Designing a minibinder against an arthropod N-acetyltransferase 9-like protein

A tryptophan near the start of a helix, just after a glycine-rich loop, is the landmark of this site on an arthropod N-acetyltransferase 9-like protein. All structures and binding outcomes here are computed predictions, not measurements.

Target sequence: MRHMSNKILNMHYNQHIRIIGEKVILVPYRRYHVAKYHKWMLSRELQNLTASEPLTLEEEYEMQKSWHEDNNKCTFIILDKKHFQNCDNEVESMVGDTNLFFLHEDSRITAEAEIMIAESKVRGSGFGWEAVVLMLLFGINYLGL

Starting binder: SRRRRAGVYYRIKIILGLDNKPINEKLSEKLEEFRERGKDITDEEAEEELFEELEEEIDELLS

This is the structural model for those sequences.
Amino acid sequence: MRHMSNKILNMHYNQHIRIIGEKVILVPYRRYHVAKYHKWMLSRELQNLTASEPLTLEEEYEMQKSWHEDNNKCTFIILDKKHFQNCDNEVESMVGDTNLFFLHEDSRITAEAEIMIAESKVRGSGFGWEAVVLMLLFGINYLGL
Amino acid sequence: SRRRRAGVYYRIKIILGLDNKPINEKLSEKLEEFRERGKDITDEEAEEELFEELEEEIDELLS
């Protein structure tokens, strides 16, 4: 019997999932987030931290599509929960992103979590901390069992 | 490899224990404990210190 393995390795399973924390809400990375994500990546600070060349907006849309279709990636956008509760707008509430990348090593599947808090005004406030803890718990409890 | 990323602020490696339930249960318990410690983060240095501690605990569990 195929338990959870096919479900875990397929990004389509998270496309309707929200993870609600105390400070953040994690929502699936959607096409309508891309313009703001792209504006973050025009920042020289973020380009330097990621050692990345800037992308055009069209390339950013293609990268979002690539991540969505990649069965070894699970991408959530991090929302400021209080801001979202006040305005009901995901784009206005975006503060960063979090990812799980699945790696196949011999007979094991491992995952690496990565977090970016792009909105500098909320760094050091526990948004990244809660996002990574929630993402790891999601990987263990929802994808790994 | 990580060709284009939005940024790497923190990296944490976990094992998705499709056949290692005892380790996953211990990690889940630790993560719930760490979740509570996040309430008092007041600056970037405090947050980085907690991330370092989390990475050490995960490495120890996976060793």
């Amino acid at each position: 019997m195929r338990h959870m393995s096919n479900k875990i390795l397929n990004m389509h399973y998270n496309q309707h999932i929200r993870i609600i924390g105390e400070k953040v809400i994690l929502v699936p990375y959607r096409r309508y987030h891309v313009a703001k994500y792209h504006k973050w990546m025009l920042s020289r600070e973020l380009q330097n931290l990621t050692a990345s060349e800037p992308l055009t907006l069209e390339e950013e849309y293609e990268m979002q599509k690539s991540w969505h279709e990649d069965n070894n990636k699970c991408t959530f956008i991090i929302l400021d929960k209080k801001h979202f509760q006040n305005c009901d707008n995901e784009v206005e509430s975006m503060v960063g992103d979090t990812n799980l990348f699945f790696l196949h090593e011999d007979s094991r599947i491992t995952a690496e979590a990565e977090i970016m808090i792009a909105e500098s005004k909320v760094r050091g406030s526990g948004f990244g901390w809660e996002a990574v803890v929630l993402m790891l718990l999601f990987g263990i409890n929802y994808l790994g069992l | 490899s990580r060709r284009r990323r939005a940024g790497v602020y923190y990296r944490i490696k976990i094992i998705l224990g499709l056949d290692n339930k005892p380790i996953n249960e211990k990690l889940s318990e630790k993560l719930e404990e760490f979740r509570e410690r996040g309430k008092d983060i007041t600056d970037e240095e405090a947050e980085e210190e907690l991330f370092e501690e989390l990475e050490e605990e995960i490495d120890e569990l996976l060793s």

That tryptophan is the target's Trp129. Numbers above 100 always belong to the target, and lower ones to the binder unless I say otherwise. Initially, binder residues 10 to 16 pair with a target strand, while two binder helices flank Trp129. Each candidate is made from the best design so far and compared with it, and its edits are kept only where I say so.

The first candidate, Leu18Met with Glu47Val, is predicted to weaken binding greatly. No reliable pose emerges, so any explanation is tentative. Glu47 originally hydrogen-bonds to the backbone of Gly124, Gly128 and Trp129, which a valine side chain cannot do.

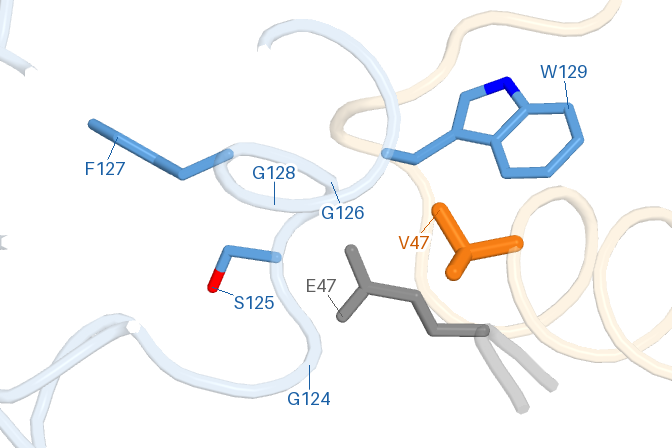
Glu47Val overlaid on the earlier pose beside target Gly124 to Trp129, with the old side chain gray, the new one orange and the target blue. These views use one predicted model apiece and draw its polar contacts as dashes; the text counts only contacts that most of the models share.

If the binder undergoes Ile12Asn, Gly38Ala and Glu44Asp, its complex is expected to form far less readily. Again the pose is uncertain. Ile12 originally rests against Leu136, a greasy neighbor that probably suits polar asparagine poorly.

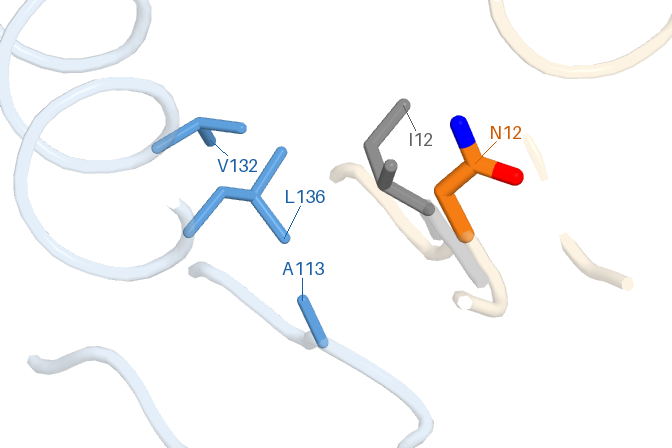
Ile12Asn with target Ala113, Val132 and Leu136.

If we introduce Gly17Pro and Asn24Leu, we see much tighter predicted binding. Asn24 touches Ile140, whereas leucine, in a shifted pose, also reaches Leu137 and Asn141. Covering this largely hydrophobic face plausibly helps. Position 17 makes no lasting contact, but proline may stiffen its loop, so neither edit gets sole credit. Both carry forward into the best design so far.

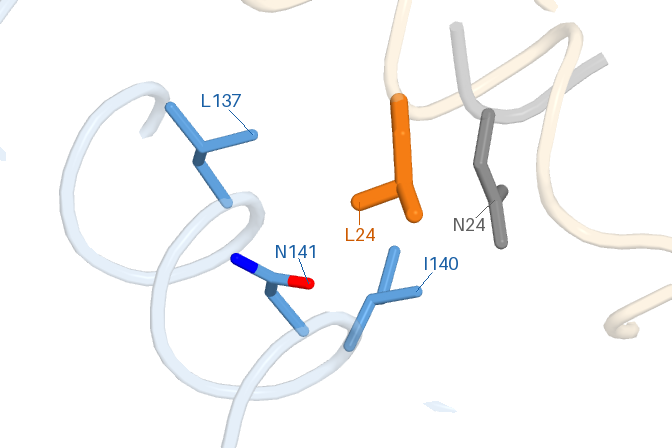
Asn24Leu with target Leu137, Ile140 and Asn141.

Computed for Arg4Phe, Leu16Val and Phe51Leu: weaker binding. Val16 keeps the backbone bond to Ile109 but loses leucine's packing against Ile109, Ala111 and Ile140. Leu51 still meets Trp129 but gives up Gly128 and Val132. Both smaller side chains seem to leave space unfilled, while position 4 never settles against the target.

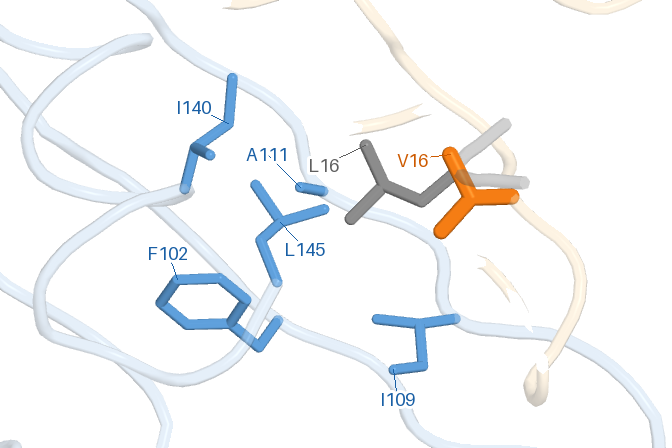
Leu16Val with target Ile109, Ala111 and Ile140.

The model says Ile12Tyr, Ile23Leu and Asp43Asn weaken the interface greatly. Positions 12 and 43 keep their backbone bonds. Tyr12 reaches Val132, but Leu16 loses packing against Ile109 and Ile140, so the bulky ring may disturb the strand's seating.

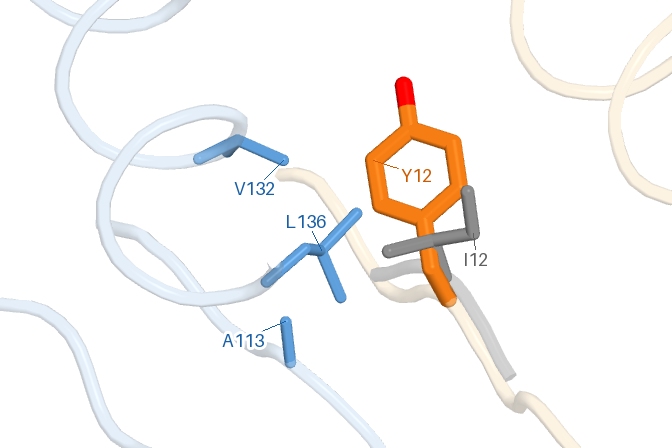
Ile12Tyr with target Ala113, Val132 and Leu136.

Consider Lys30Ile with Leu31Trp. Relative to the best design so far, predicted affinity is sharply lowered. Isoleucine loses lysine's contact with Trp129. Trp31 trades Leu134 for Leu136 and Leu137, but the pose moves, and Ile14 and Leu16 lose packing. The larger ring may lever the binder out of place.

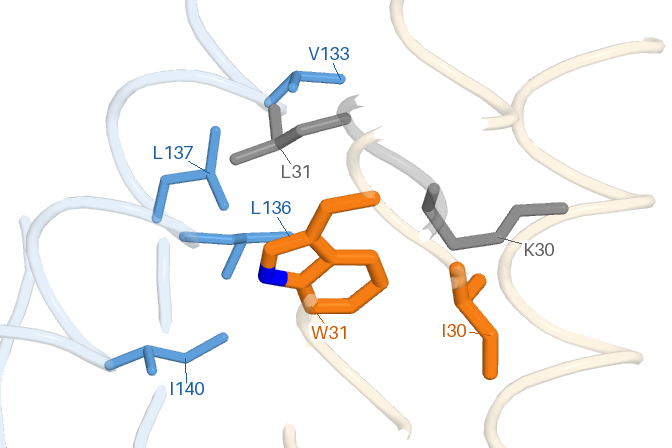
Leu31Trp and Lys30Ile with target Val133, Leu136 and Leu137.

The candidate with Lys30His and Glu47Asp is predicted to bind much more weakly. His30 still touches Trp129. Asp47 bonds to the backbone of Gly124 and Gly126, but no longer Ser125, Gly128 or Trp129. Backbone NH groups at a helix's start make a natural nest for a carboxylate, and aspartate appears too short to fill it.

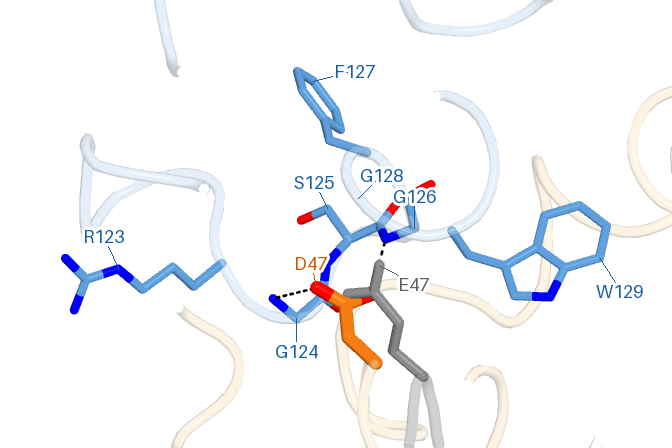
Glu47Asp with target Arg123 to Trp129.

With Leu16Ile and Lys39Arg, the complex is expected to form less readily. Arg39 gains a salt bridge to the target's Glu22, but Ile16, like valine, retains only its backbone bond. Isoleucine matches leucine in size, which suggests that shape matters here.

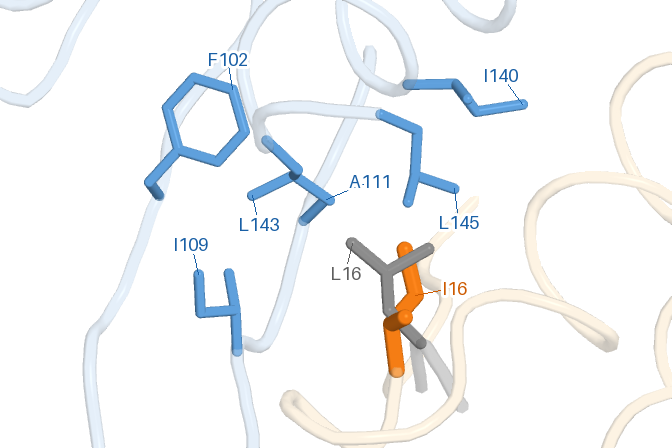
Leu16Ile with target Ile109, Ala111 and Ile140.

If we introduce Glu47His and Phe51Thr, the prediction is much looser binding. His47 lies against Gly126 and Trp129 without glutamate's hydrogen bonds, and Thr51 only grazes Trp129. The binder moves on the target, plausibly because a polar anchor and its hydrophobic neighbor disappear together.

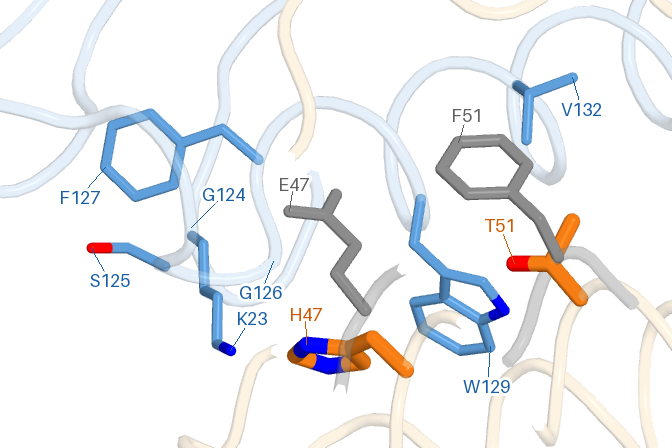
Glu47His and Phe51Thr with target Gly126, Trp129 and Val132.

Computed for Arg11Leu and Lys13Asn: weaker binding. Leu11 still touches Glu112 and Glu114 but cannot form arginine's salt bridges. Asn13 exchanges contact with Thr110 for a hydrogen bond to Glu112, apparently too little compensation for removing positive charge beside an acidic patch.

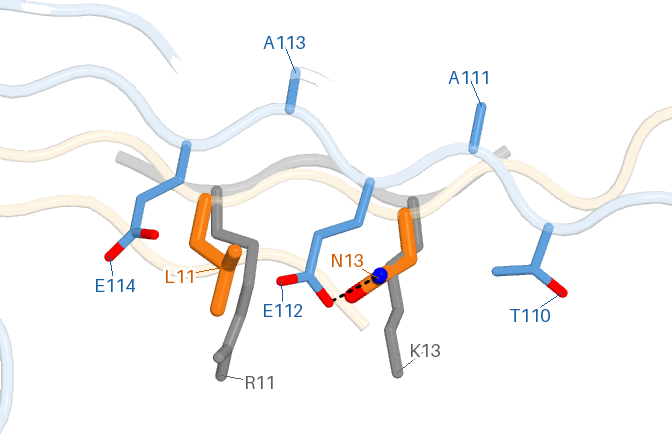
Arg11Leu and Lys13Asn with target Thr110 to Glu114.

The model says Leu16Gly and Glu44Tyr weaken the interface severely. Tyr44 keeps glutamate's contacts with Arg123 and Gly124. Gly16 loses both leucine's packing and the backbone bond to Ile109, suggesting that flexible glycine lets the strand's end fray.

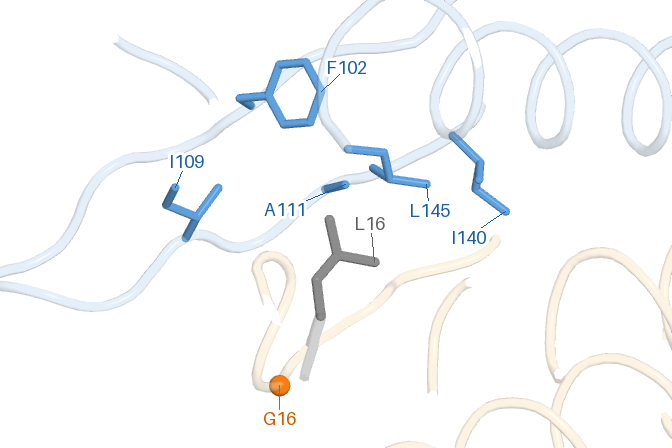
Leu16Gly with target Ile109, Ala111 and Ile140.

Consider Ile15Met, Leu16Ile and Glu47Val. Predicted affinity falls steeply. In a shifted pose, Met15 adds contact with Thr110, but Ile16 again loses packing, and Val47 touches Trp129 without bonding to the loop. Those losses probably outweigh the gain.

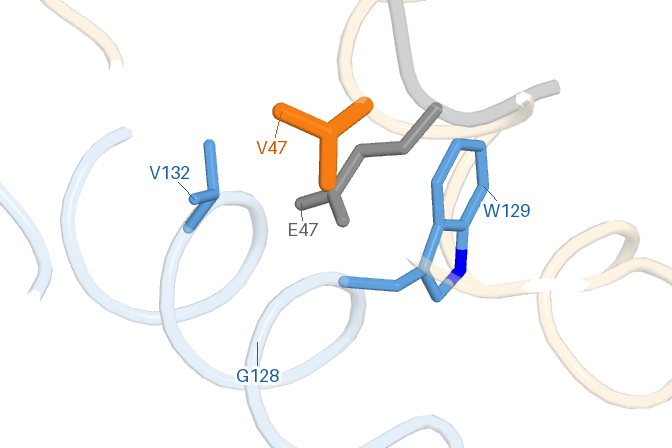
Glu47Val with target Gly128, Trp129 and Val132.

The candidate with Gly7Ser, Asp43Ser and Leu50Met is predicted to strengthen binding. Ser7 only brushes the target, Ser43 keeps the backbone bond to Gly124, and Met50 meets Trp129 as leucine does. These contacts do not explain the gain. All three edits join the best design so far.

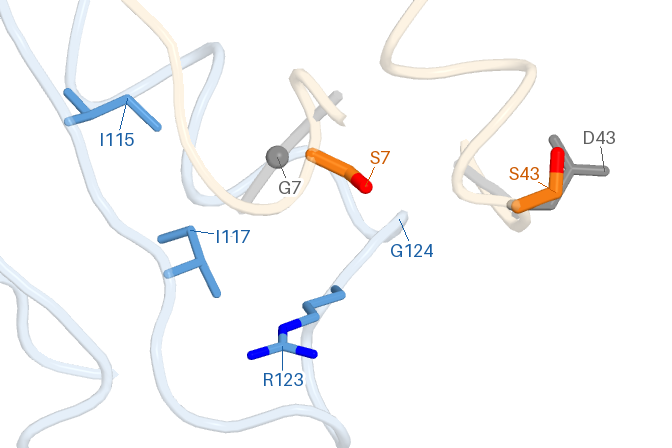
Gly7Ser and Asp43Ser with target Ile117, Arg123 and Gly124.

If this binder undergoes Leu27Tyr and Ile41Val, its complex is expected to form far less readily. Val41 preserves contact with Ser125 and Gly126. Tyr27 leaves Val133, Leu136 and Leu137 for Ile140, perhaps because its ring cannot fit leucine's hydrophobic seat.

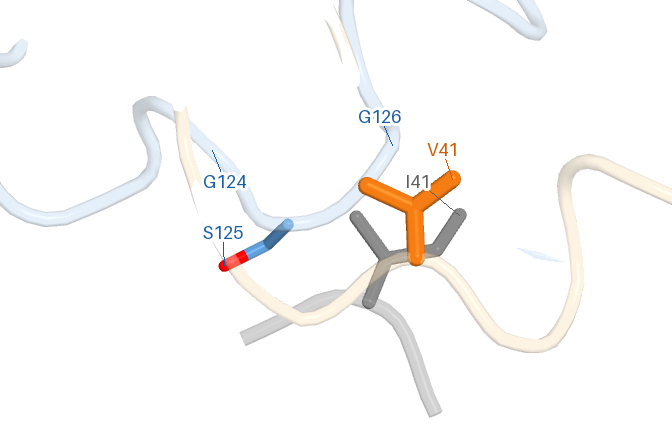
Ile41Val with target Gly124, Ser125 and Gly126.

If we introduce Ser28Phe and Arg35Tyr, we see looser modelled binding. Phe28 gains packing against Leu137 and Ile140. Where Arg35 simply touches the target's Glu22, tyrosine hydrogen-bonds to its backbone and to Glu130. However, Tyr10 and Leu16 lose packing, so gains along the helix may come at the strand's expense.

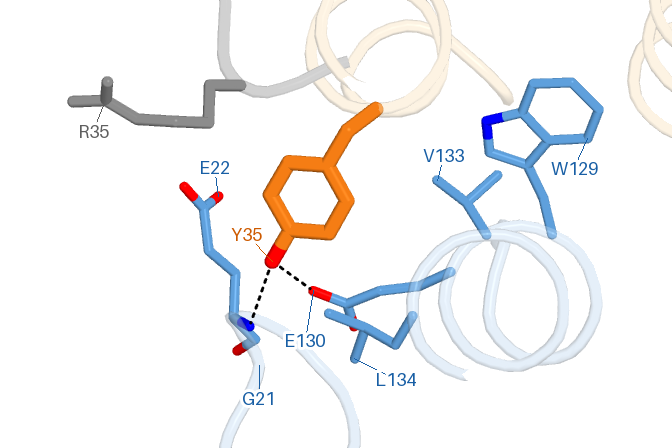
Arg35Tyr with target Glu22, Glu130, Val133 and Leu134.

Computed for Leu24Asp, Ile41Met and Glu47Ser: much weaker binding. Charged Asp24 all but leaves the hydrophobic face around Ile140, and short Ser47 no longer holds on to the target. Met41 reaches Trp129, apparently without making up for either loss.

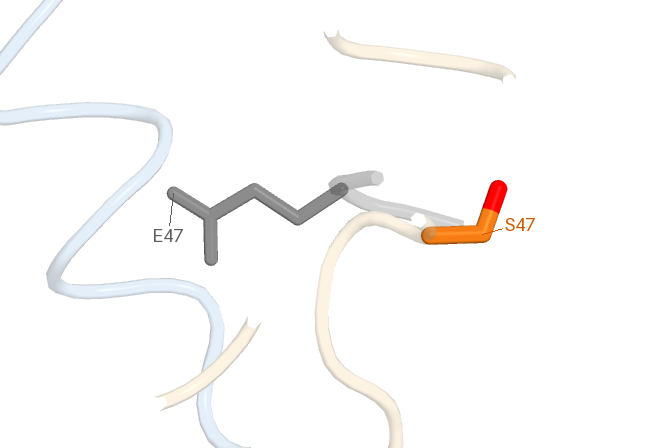
Glu47Ser, with no target residue near enough to draw.

The model says Ile12Val and Glu44Arg weaken the interface greatly. Val12 keeps its backbone bond to Ala113, while Arg44 puts positive charge beside Arg123. Repulsion is plausible, though the smaller valine may also contribute.

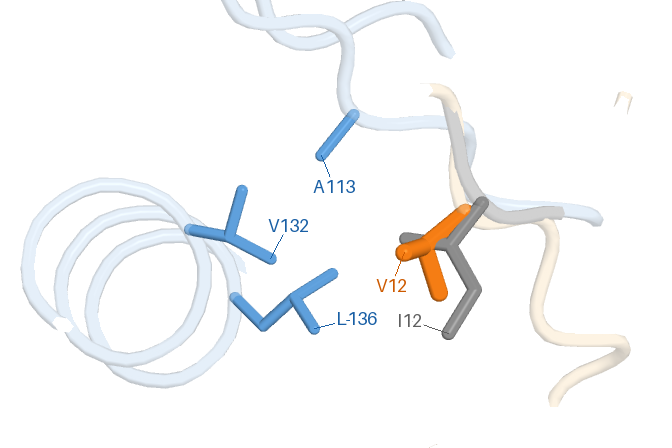
Ile12Val with target Ala113, Val132 and Leu136.

Consider Arg35Tyr with Ile41Asn. Predicted affinity is lowered. Tyr35 again adds hydrogen bonds, while Asn41 trades packing against Ser125 and Gly126 for a backbone bond to the target's Lys23. Ile14 and Leu16 lose packing too, which may outweigh the polar gains.

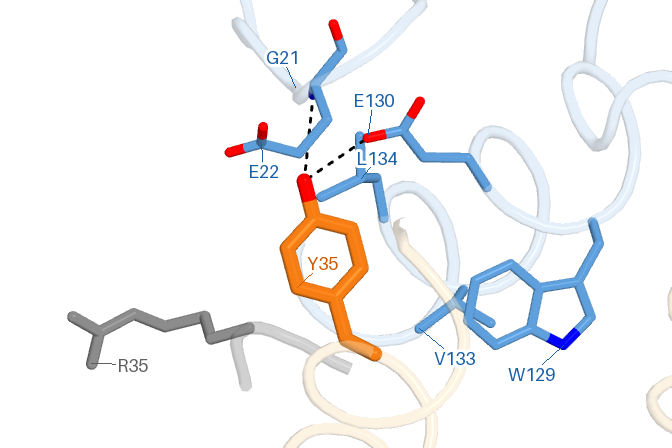
Arg35Tyr with target Glu22, Trp129, Glu130 and Val133.

The best design overall carries Gly7Ser, Gly17Pro, Asn24Leu, Asp43Ser and Leu50Met. It has a confidently modelled interface and is predicted to bind far better than the start.

Final sequence: SRRRRASVYYRIKIILPLDNKPILEKLSEKLEEFRERGKDITSEEAEEEMFEELEEEIDELLS

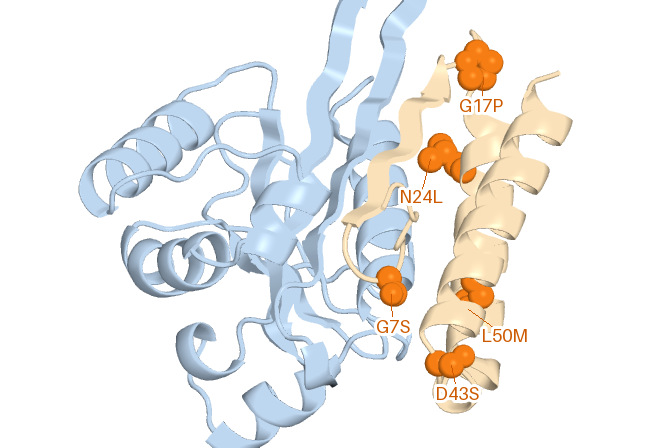
The final complex, with the target pale blue, the binder pale orange and side chains changed from the start as orange spheres.

Since every candidate combines edits, preferences at single positions are inferences. The predictions favor glutamate at 47, long enough to bond to the backbone leading into Trp129, with Met50 and Phe51 against that tryptophan. They also favor a paired strand with isoleucine at 12, positive charge at 11 facing Glu112, and leucine specifically at 16. Leucines at 24, 27 and 31 appear to suit the hydrophobic helix face from Val133 to Ile140.

The predictions disfavor shortening or neutralizing Glu47, glycine or beta-branched residues at 16, large rings at 12, 27 and 31, aspartate at 24, and positive charge at 44. Extra contacts elsewhere tend not to improve predicted binding when Leu16 loses its packing.